# Mutating a minibinder against a Thermotogaceae ABC transporter

The target was an ABC transporter from Thermotogaceae, possibly a single domain of it.

Target sequence: MIELRDVCFSYGDGFSLRNICLRIERGSFVLLVGANGSGKTTLLKILAGLLPIHSGSVRLDGRLVGSEELRELSCYVFHNPFDQIVGSTVEEDIAFGLENLGLNRNCIRNKVDRALRMFNLLEKSSANPLTLSGGTAQKLAVASMYVLEPEVFLLDEPTSMLDDLGVEELKEALSELKKLGKTIIISTHEPRVFFELATSVVHMVDGGVDFHGSVNAFIERQFGDVEL

Starting binder: DREERAEFMREVLRLFKEFAREAGLDDVKIIRLGFLDGKPMFSYKTKDGRIYNLIVADAEDAEDFVRRVVAEILRRQ

The two are predicted to dock like this:
Amino acid sequence: MIELRDVCFSYGDGFSLRNICLRIERGSFVLLVGANGSGKTTLLKILAGLLPIHSGSVRLDGRLVGSEELRELSCYVFHNPFDQIVGSTVEEDIAFGLENLGLNRNCIRNKVDRALRMFNLLEKSSANPLTLSGGTAQKLAVASMYVLEPEVFLLDEPTSMLDDLGVEELKEALSELKKLGKTIIISTHEPRVFFELATSVVHMVDGGVDFHGSVNAFIERQFGDVEL
Amino acid sequence: DREERAEFMREVLRLFKEFAREAGLDDVKIIRLGFLDGKPMFSYKTKDGRIYNLIVADAEDAEDFVRRVVAEILRRQ
Repeated sequence: MIELRDVCFSYGDGFSLRNICLRIERGSFVLLVGANGSGKTTLLKILAGLLPIHSGSVRLDGRLVGSEELRELSCYVFHNPFDQIVGSTVEEDIAFGLENLGLNRNCIRNKVDRALRMFNLLEKSSANPLTLSGGTAQKLAVASMYVLEPEVFLLDEPTSMLDDLGVEELKEALSELKKLGKTIIISTHEPRVFFELATSVVHMVDGGVDFHGSVNAFIERQFGDVEL
Repeated sequence: DREERAEFMREVLRLFKEFAREAGLDDVKIIRLGFLDGKPMFSYKTKDGRIYNLIVADAEDAEDFVRRVVAEILRRQ
């Protein structure tokens, strides 16, 4: 369970997160919603250990943690999947982080094969990743992070460049992660796409949390309860 | 363009292996390389298992990027 207590952050030019208090359960699927500039990306980057915690604290299962521990706990999936592809083939891109950790070849091969099967990328294993559709490329980005065994997946507007088929491919990949008990936090302007997978919604306004609750409670807040 | 970014990242990986060896950073492991918000980001793991991220906003090319990355890793040691 990740708990944020009065977390603040300020860019030097005036934008800030203001007293963020959140409790994120293990294995939850959290939709992070709000207007551009509301703080969604900043919050994800703090949870990824990419930005510092200026004040307040973050706790993991009651233990105080900093940016170093958050970097080990989590992974940040970029909104443009092609901005993080380094391999010349799909399988080489998945293997990249593992090879740099010095694992033996058999261990790397087994982990890559498992990821290729889990994310339905086997038939594309030798393809040039730059030729993939956006949806398949985003699936590859998820697979490449998965092999590093993070507990938390942080996705920043992951559907913005995807067509309907690509969105369905990403949802299938995220469903597999959810089945494994991974914690998933997604910023999106299209929360409806993920309602069937989501366990909760966090709505951000002007650098603060405006709402945190169930998907059903969020829907009622937005549309009201109308009976005819 | 995506091909230019992929070429940049491959050149960074090649140059880092060379420059890191010369600087005595053989125990530093590359975890990730990519473009975060249009800026190149380099993630590495030290011998003690700690993970660090570096963003070099104004790198002129892959060589400049790698020189700044290596210098920063050395400074943090």

All structures and binding effects here were computed, not measured.

## F35→Y

The starting binder served as the first reference. Its F35, on strand 1, lay against target D83, and their backbones shared a hydrogen bond. F35→Y was predicted to be affinity-reducing. Tyrosine kept both interactions, and small packing shifts elsewhere offered no clear explanation.

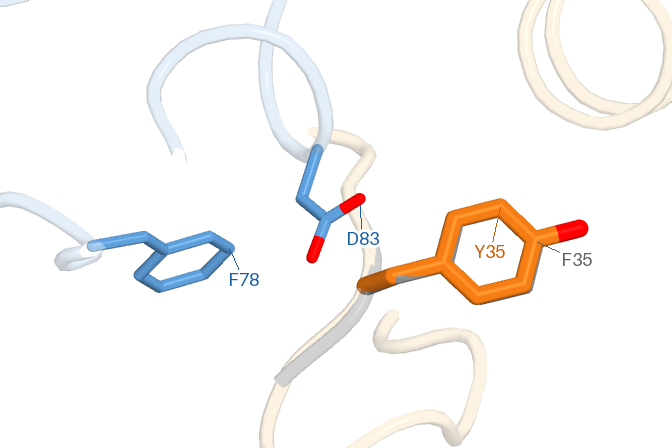
F35→Y near target F78 and D83, with the old side chain gray, the new one orange and target residues blue. Each close-up shows one of several predicted models, with close polar atoms joined by dashes; the discussion ignores those that don't recur across predictions.

## R32→Y

Binder R32, on strand 1, touched target F78 and M145 and hydrogen-bonded to Q84 and the Y76 backbone. R32→Y seemed to diminish predicted affinity greatly. No reliable bound structure emerged. A rigid ring probably could not replace arginine's flexible stem and multiple hydrogen-bond donors.

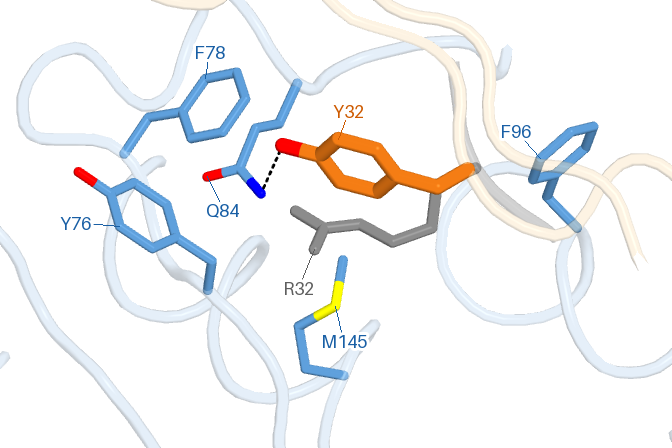
R32→Y among target Y76, F78, Q84 and M145.

## M9→R + K29→R + I51→T

Binder M9 (helix 1) touched target V86, and K29 (strand 1) touched target N100. I51 (strand 3) rested on target R71 and E72, with a backbone hydrogen bond to R71. The mutant was predicted to associate far less readily than the reference. It could not be placed reliably. Losing two hydrophobic side chains may have mattered, but no mutation was isolated.

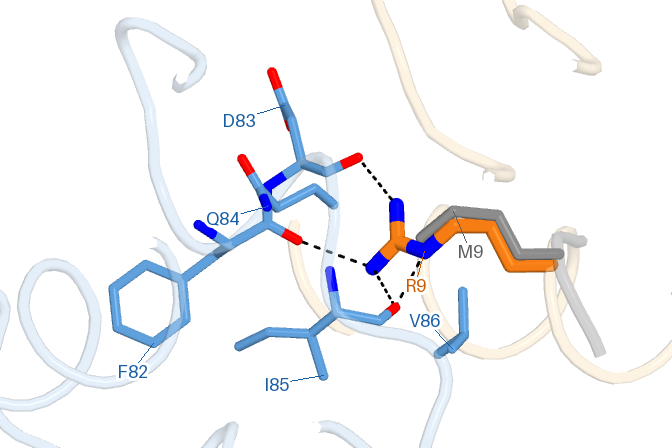
M9→R beside target residues F82 through V86.

## R2→V + I30→N + Y52→W

Binder R2 (helix 1) contacted target F82 and L130, hydrogen-bonding to the latter's backbone. I30 (strand 1) lay on target F96 and made a backbone hydrogen bond to N100, while binder Y52 (strand 3) grazed target E68 and R71. Predicted binding went down sharply. With no trustworthy complex to inspect, a polar asparagine facing target F96 was only one possible cause.

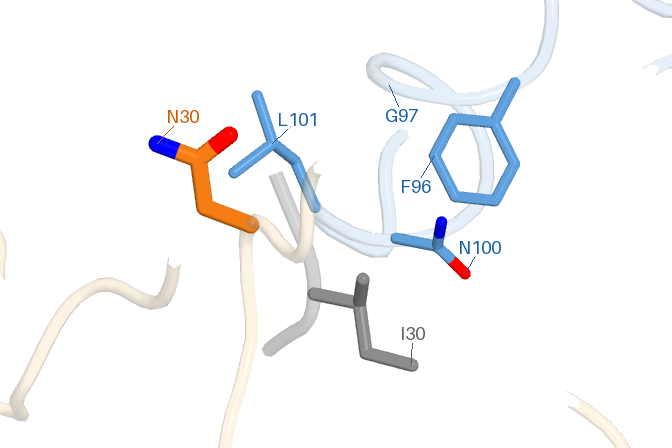
I30→N near target F96 and N100, with the mutant superimposed on the reference pose.

## R2→A + R32→K + N53→I

This mutant replaced the arginines at target L130 and Y76, along with binder N53 (strand 3), which touched target L50. The combination was computed to be affinity-reducing. A2 scarcely reached its partners, and K32 kept the bond to target Y76 but lost Q84. I53 added contact with target R71. The arginine losses plausibly outweighed that gain.

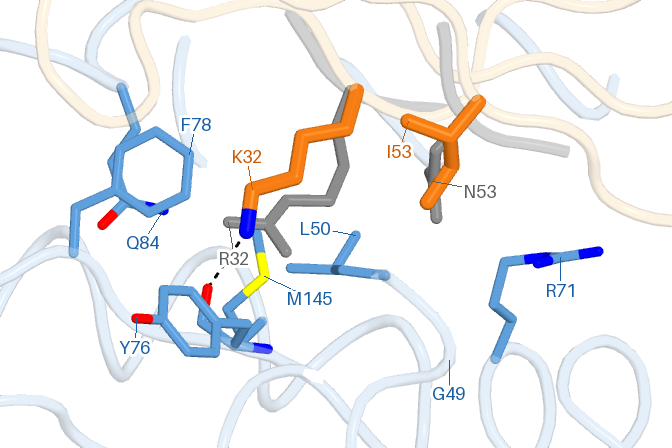
R32→K and N53→I with target L50, R71, Y76 and Q84.

## M41→Y

Binder M41, on strand 2, leaned on target F78. M41→Y appeared to diminish modelled affinity. The ring reached target L50 as well, but binder R32 lost its bond to target Q84, and binder L36 left target K45. Accommodating tyrosine may have disturbed its neighbours.

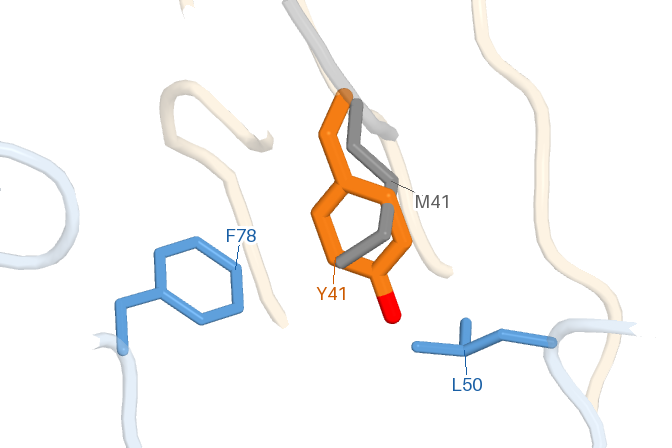
M41→Y beside target L50 and F78.

## R2→Y + K29→L + I51→E

In the reference, R2 met target F82 and L130, K29 met target N100, and I51 met target R71 and E72. This mutant was expected to associate much less readily. Its bound position was uncertain. Repulsion between the new glutamate and target E72 was one candidate explanation, though either accompanying mutation could have contributed.

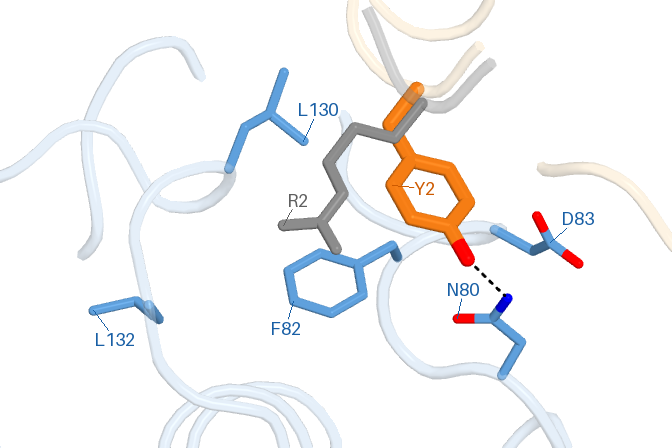
R2→Y near target F82, D83 and L130.

## S43→R

Binder S43, on strand 2, had no consistent contact with the target. With S43→R, predicted binding went up, and this mutant became the reference. Arginine hydrogen-bonded to the backbone of target R71, probably spanning a gap too wide for serine.

Other shifts may also have counted. Binder R32 traded its bonds to target Y76 and Q84 for a salt bridge with D93 and a bond to that residue's backbone. Binder L36 gained target L50, while binder M9 left target V86.

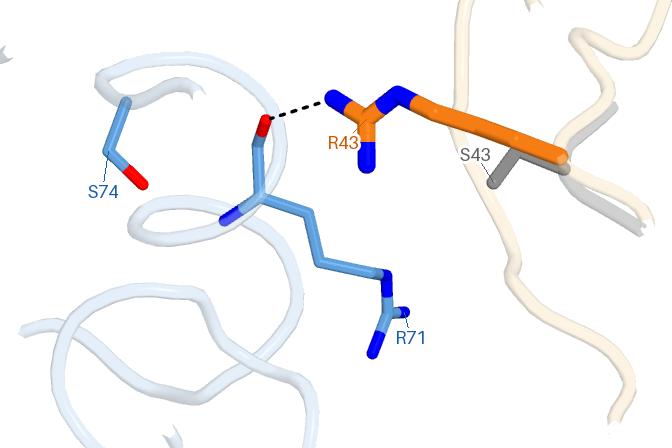
S43→R beside target R71 and S74.

## R2→L + R32→S + I51→N

Binder R32 now engaged target V86, D93 and M145, while R2 still met target F82 and L130, and I51 target R71 and E72. These mutations were predicted to be strongly affinity-reducing. L2 retained only target F82, and S32 merely brushed target F96. N51 added a hydrogen bond to target E72, which apparently could not make up for what the three original side chains had supplied.

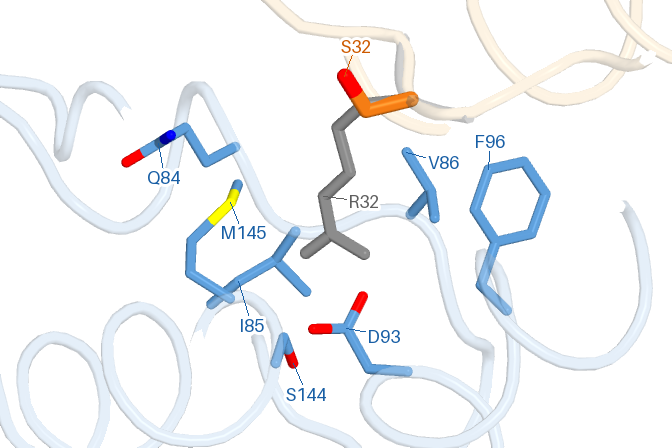
R32→S among target V86, D93, F96 and M145.

## I51→E

Binder I51 lay against target E72 and made a backbone hydrogen bond to R71. On its own, I51→E seemed to cut predicted affinity severely. Both contacts survived, but binder R32 lost target D93, and binder L36 lost target L50. Placing one carboxylate beside another was probably unfavorable: a contact can persist even when its chemistry is poor.

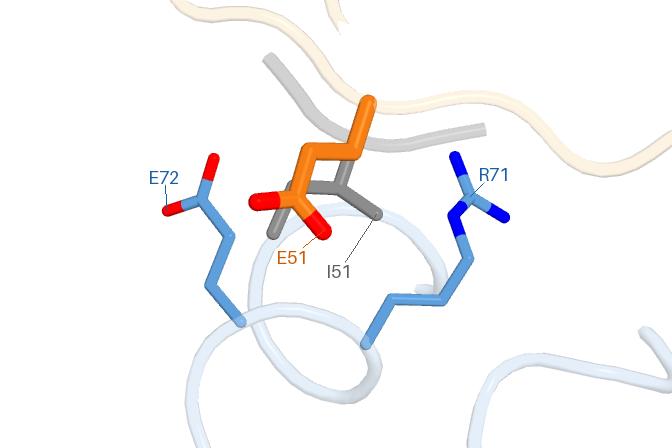
I51→E against target R71 and E72.

## I30→P

Binder I30 covered target F96 and made a backbone hydrogen bond to N100. The proline mutant was modelled as associating less readily than the reference. It kept the bond but rested on target N100 instead of F96, suggesting that hydrophobic contact with the aromatic ring mattered.

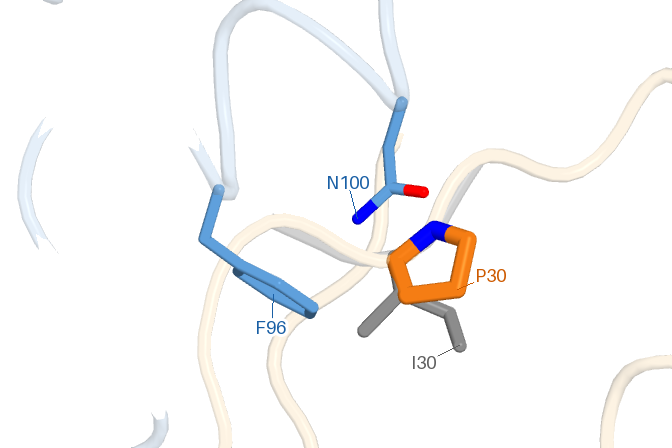
I30→P beside target F96 and N100.

## I30→T + R50→L + I51→M

Binder R50, on strand 3, formed a salt bridge with target E68, and the two isoleucines lay on target F96 and E72. Computed binding fell steeply. No dependable arrangement was found, so the costs of removing the charge and reshaping two packing side chains could not be separated.

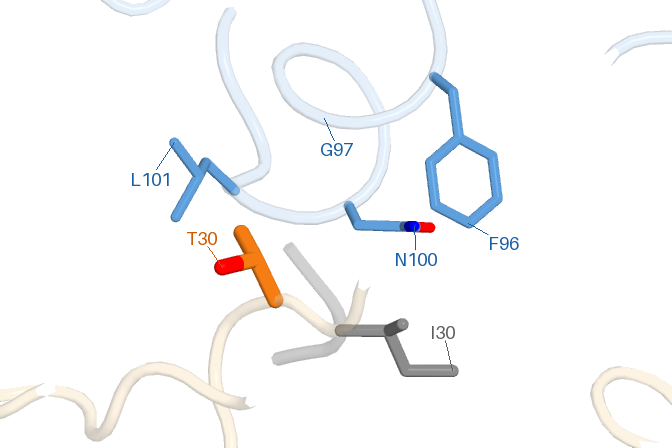
I30→T near target F96 and N100, with the mutant superimposed on the reference pose.

## L13→N + I31→L + M41→F

Binder L13 (helix 1), I31 (strand 1) and M41 touched target F96, L101 and F78, respectively. The combination was predicted to be strongly affinity-enhancing and became the reference, with S43→R retained.

All three kept those partners. N13 added a hydrogen bond to target N100, and F41 reached target L50, as tyrosine had, but without a hydroxyl to accommodate. On binder helix 1, E3 met target L130, M9 regained target V86, and R10 bonded to the V86 backbone. Binder R32 left target D93 and returned to Y76 and Q84. A better-seated helix may explain the gain, but no single mutation could be credited.

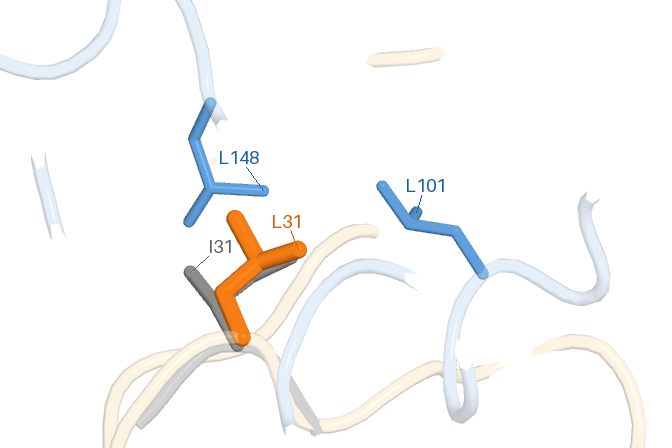
I31→L near target L101 and L148.

## N53→H

Binder N53 rested against target L50. N53→H seemed to leave predicted affinity about intact, and the reference kept asparagine. Histidine made the same contact, suggesting that either polar side chain could fill this space.

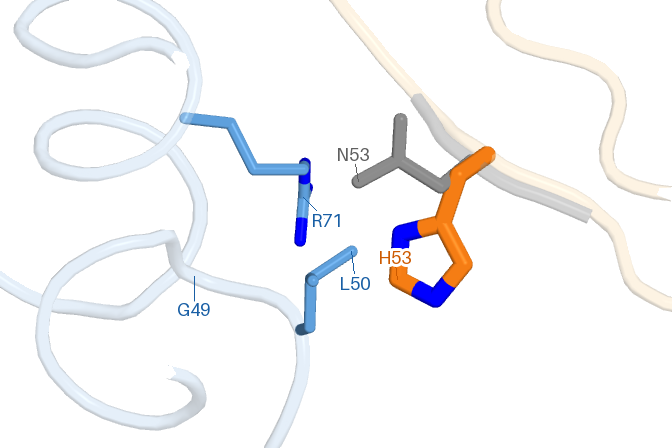
N53→H near target G49, L50 and R71.

## N13→L + L31→I + N53→A

Binder N13 contacted target F96 and N100, L31 touched target L101, and N53 touched target L50. This mutant, combining two reversions with a truncation, was predicted to associate far less readily than the reference. L13 lacked the bond to target N100, I31 and A53 only skimmed the surface, and the recently gained contacts of binder E3, M9 and R10 disappeared. F41 apparently could not sustain the improvement here, although N53→A prevented a clean test of the reversions.

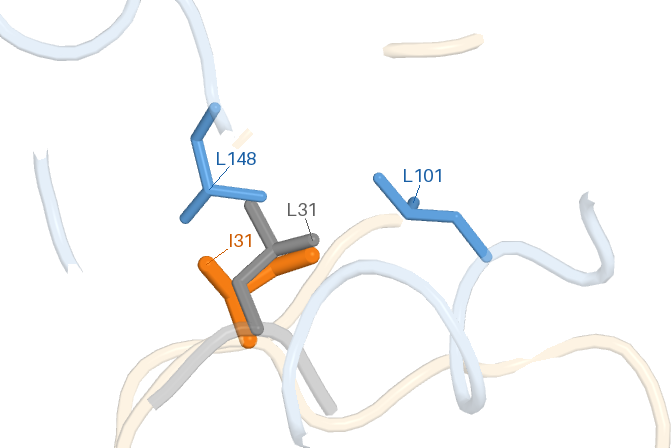
L31→I near target L101 and L148.

## The final design and what the target wants

The best design carried L13→N + I31→L + M41→F + S43→R. It had a confidently modelled interface and was predicted to bind far better than the starting binder.

Final binder: DREERAEFMREVNRLFKEFAREAGLDDVKILRLGFLDGKPFFRYKTKDGRIYNLIVADAEDAEDFVRRVVAEILRRQ

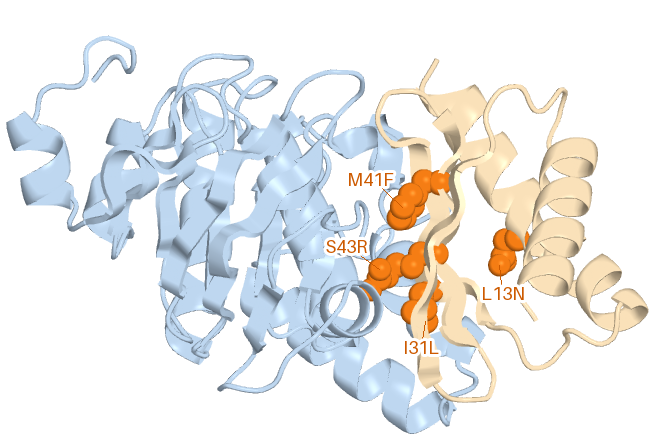
The final complex, with the target pale blue, the binder pale orange and the mutated side chains as orange spheres.

The predictions favored long, positively charged hydrogen-bond donors at binder positions 32 and 43, where arginines reached the target backbone at Y76 and R71. They also favored isoleucine at positions 30 and 51, against target F96 and E72. Single mutations supported each of these choices.

Evidence for the rest came from combinations. It favored a small polar N13 beside target N100, a hydrophobic L31 on target L101, and an aromatic F41 across target L50 and F78. It was also consistent with keeping binder R2 at target L130 and binder R50 near the target's acidic E68 and E72.

Binder position 53 tolerated histidine, but the predictions argued against replacing R32, or introducing an acid at 51, proline at 30, or tyrosine at 35 or 41. Overall, they favored adding hydrogen bonds to the target while preserving the hydrophobic packing around them.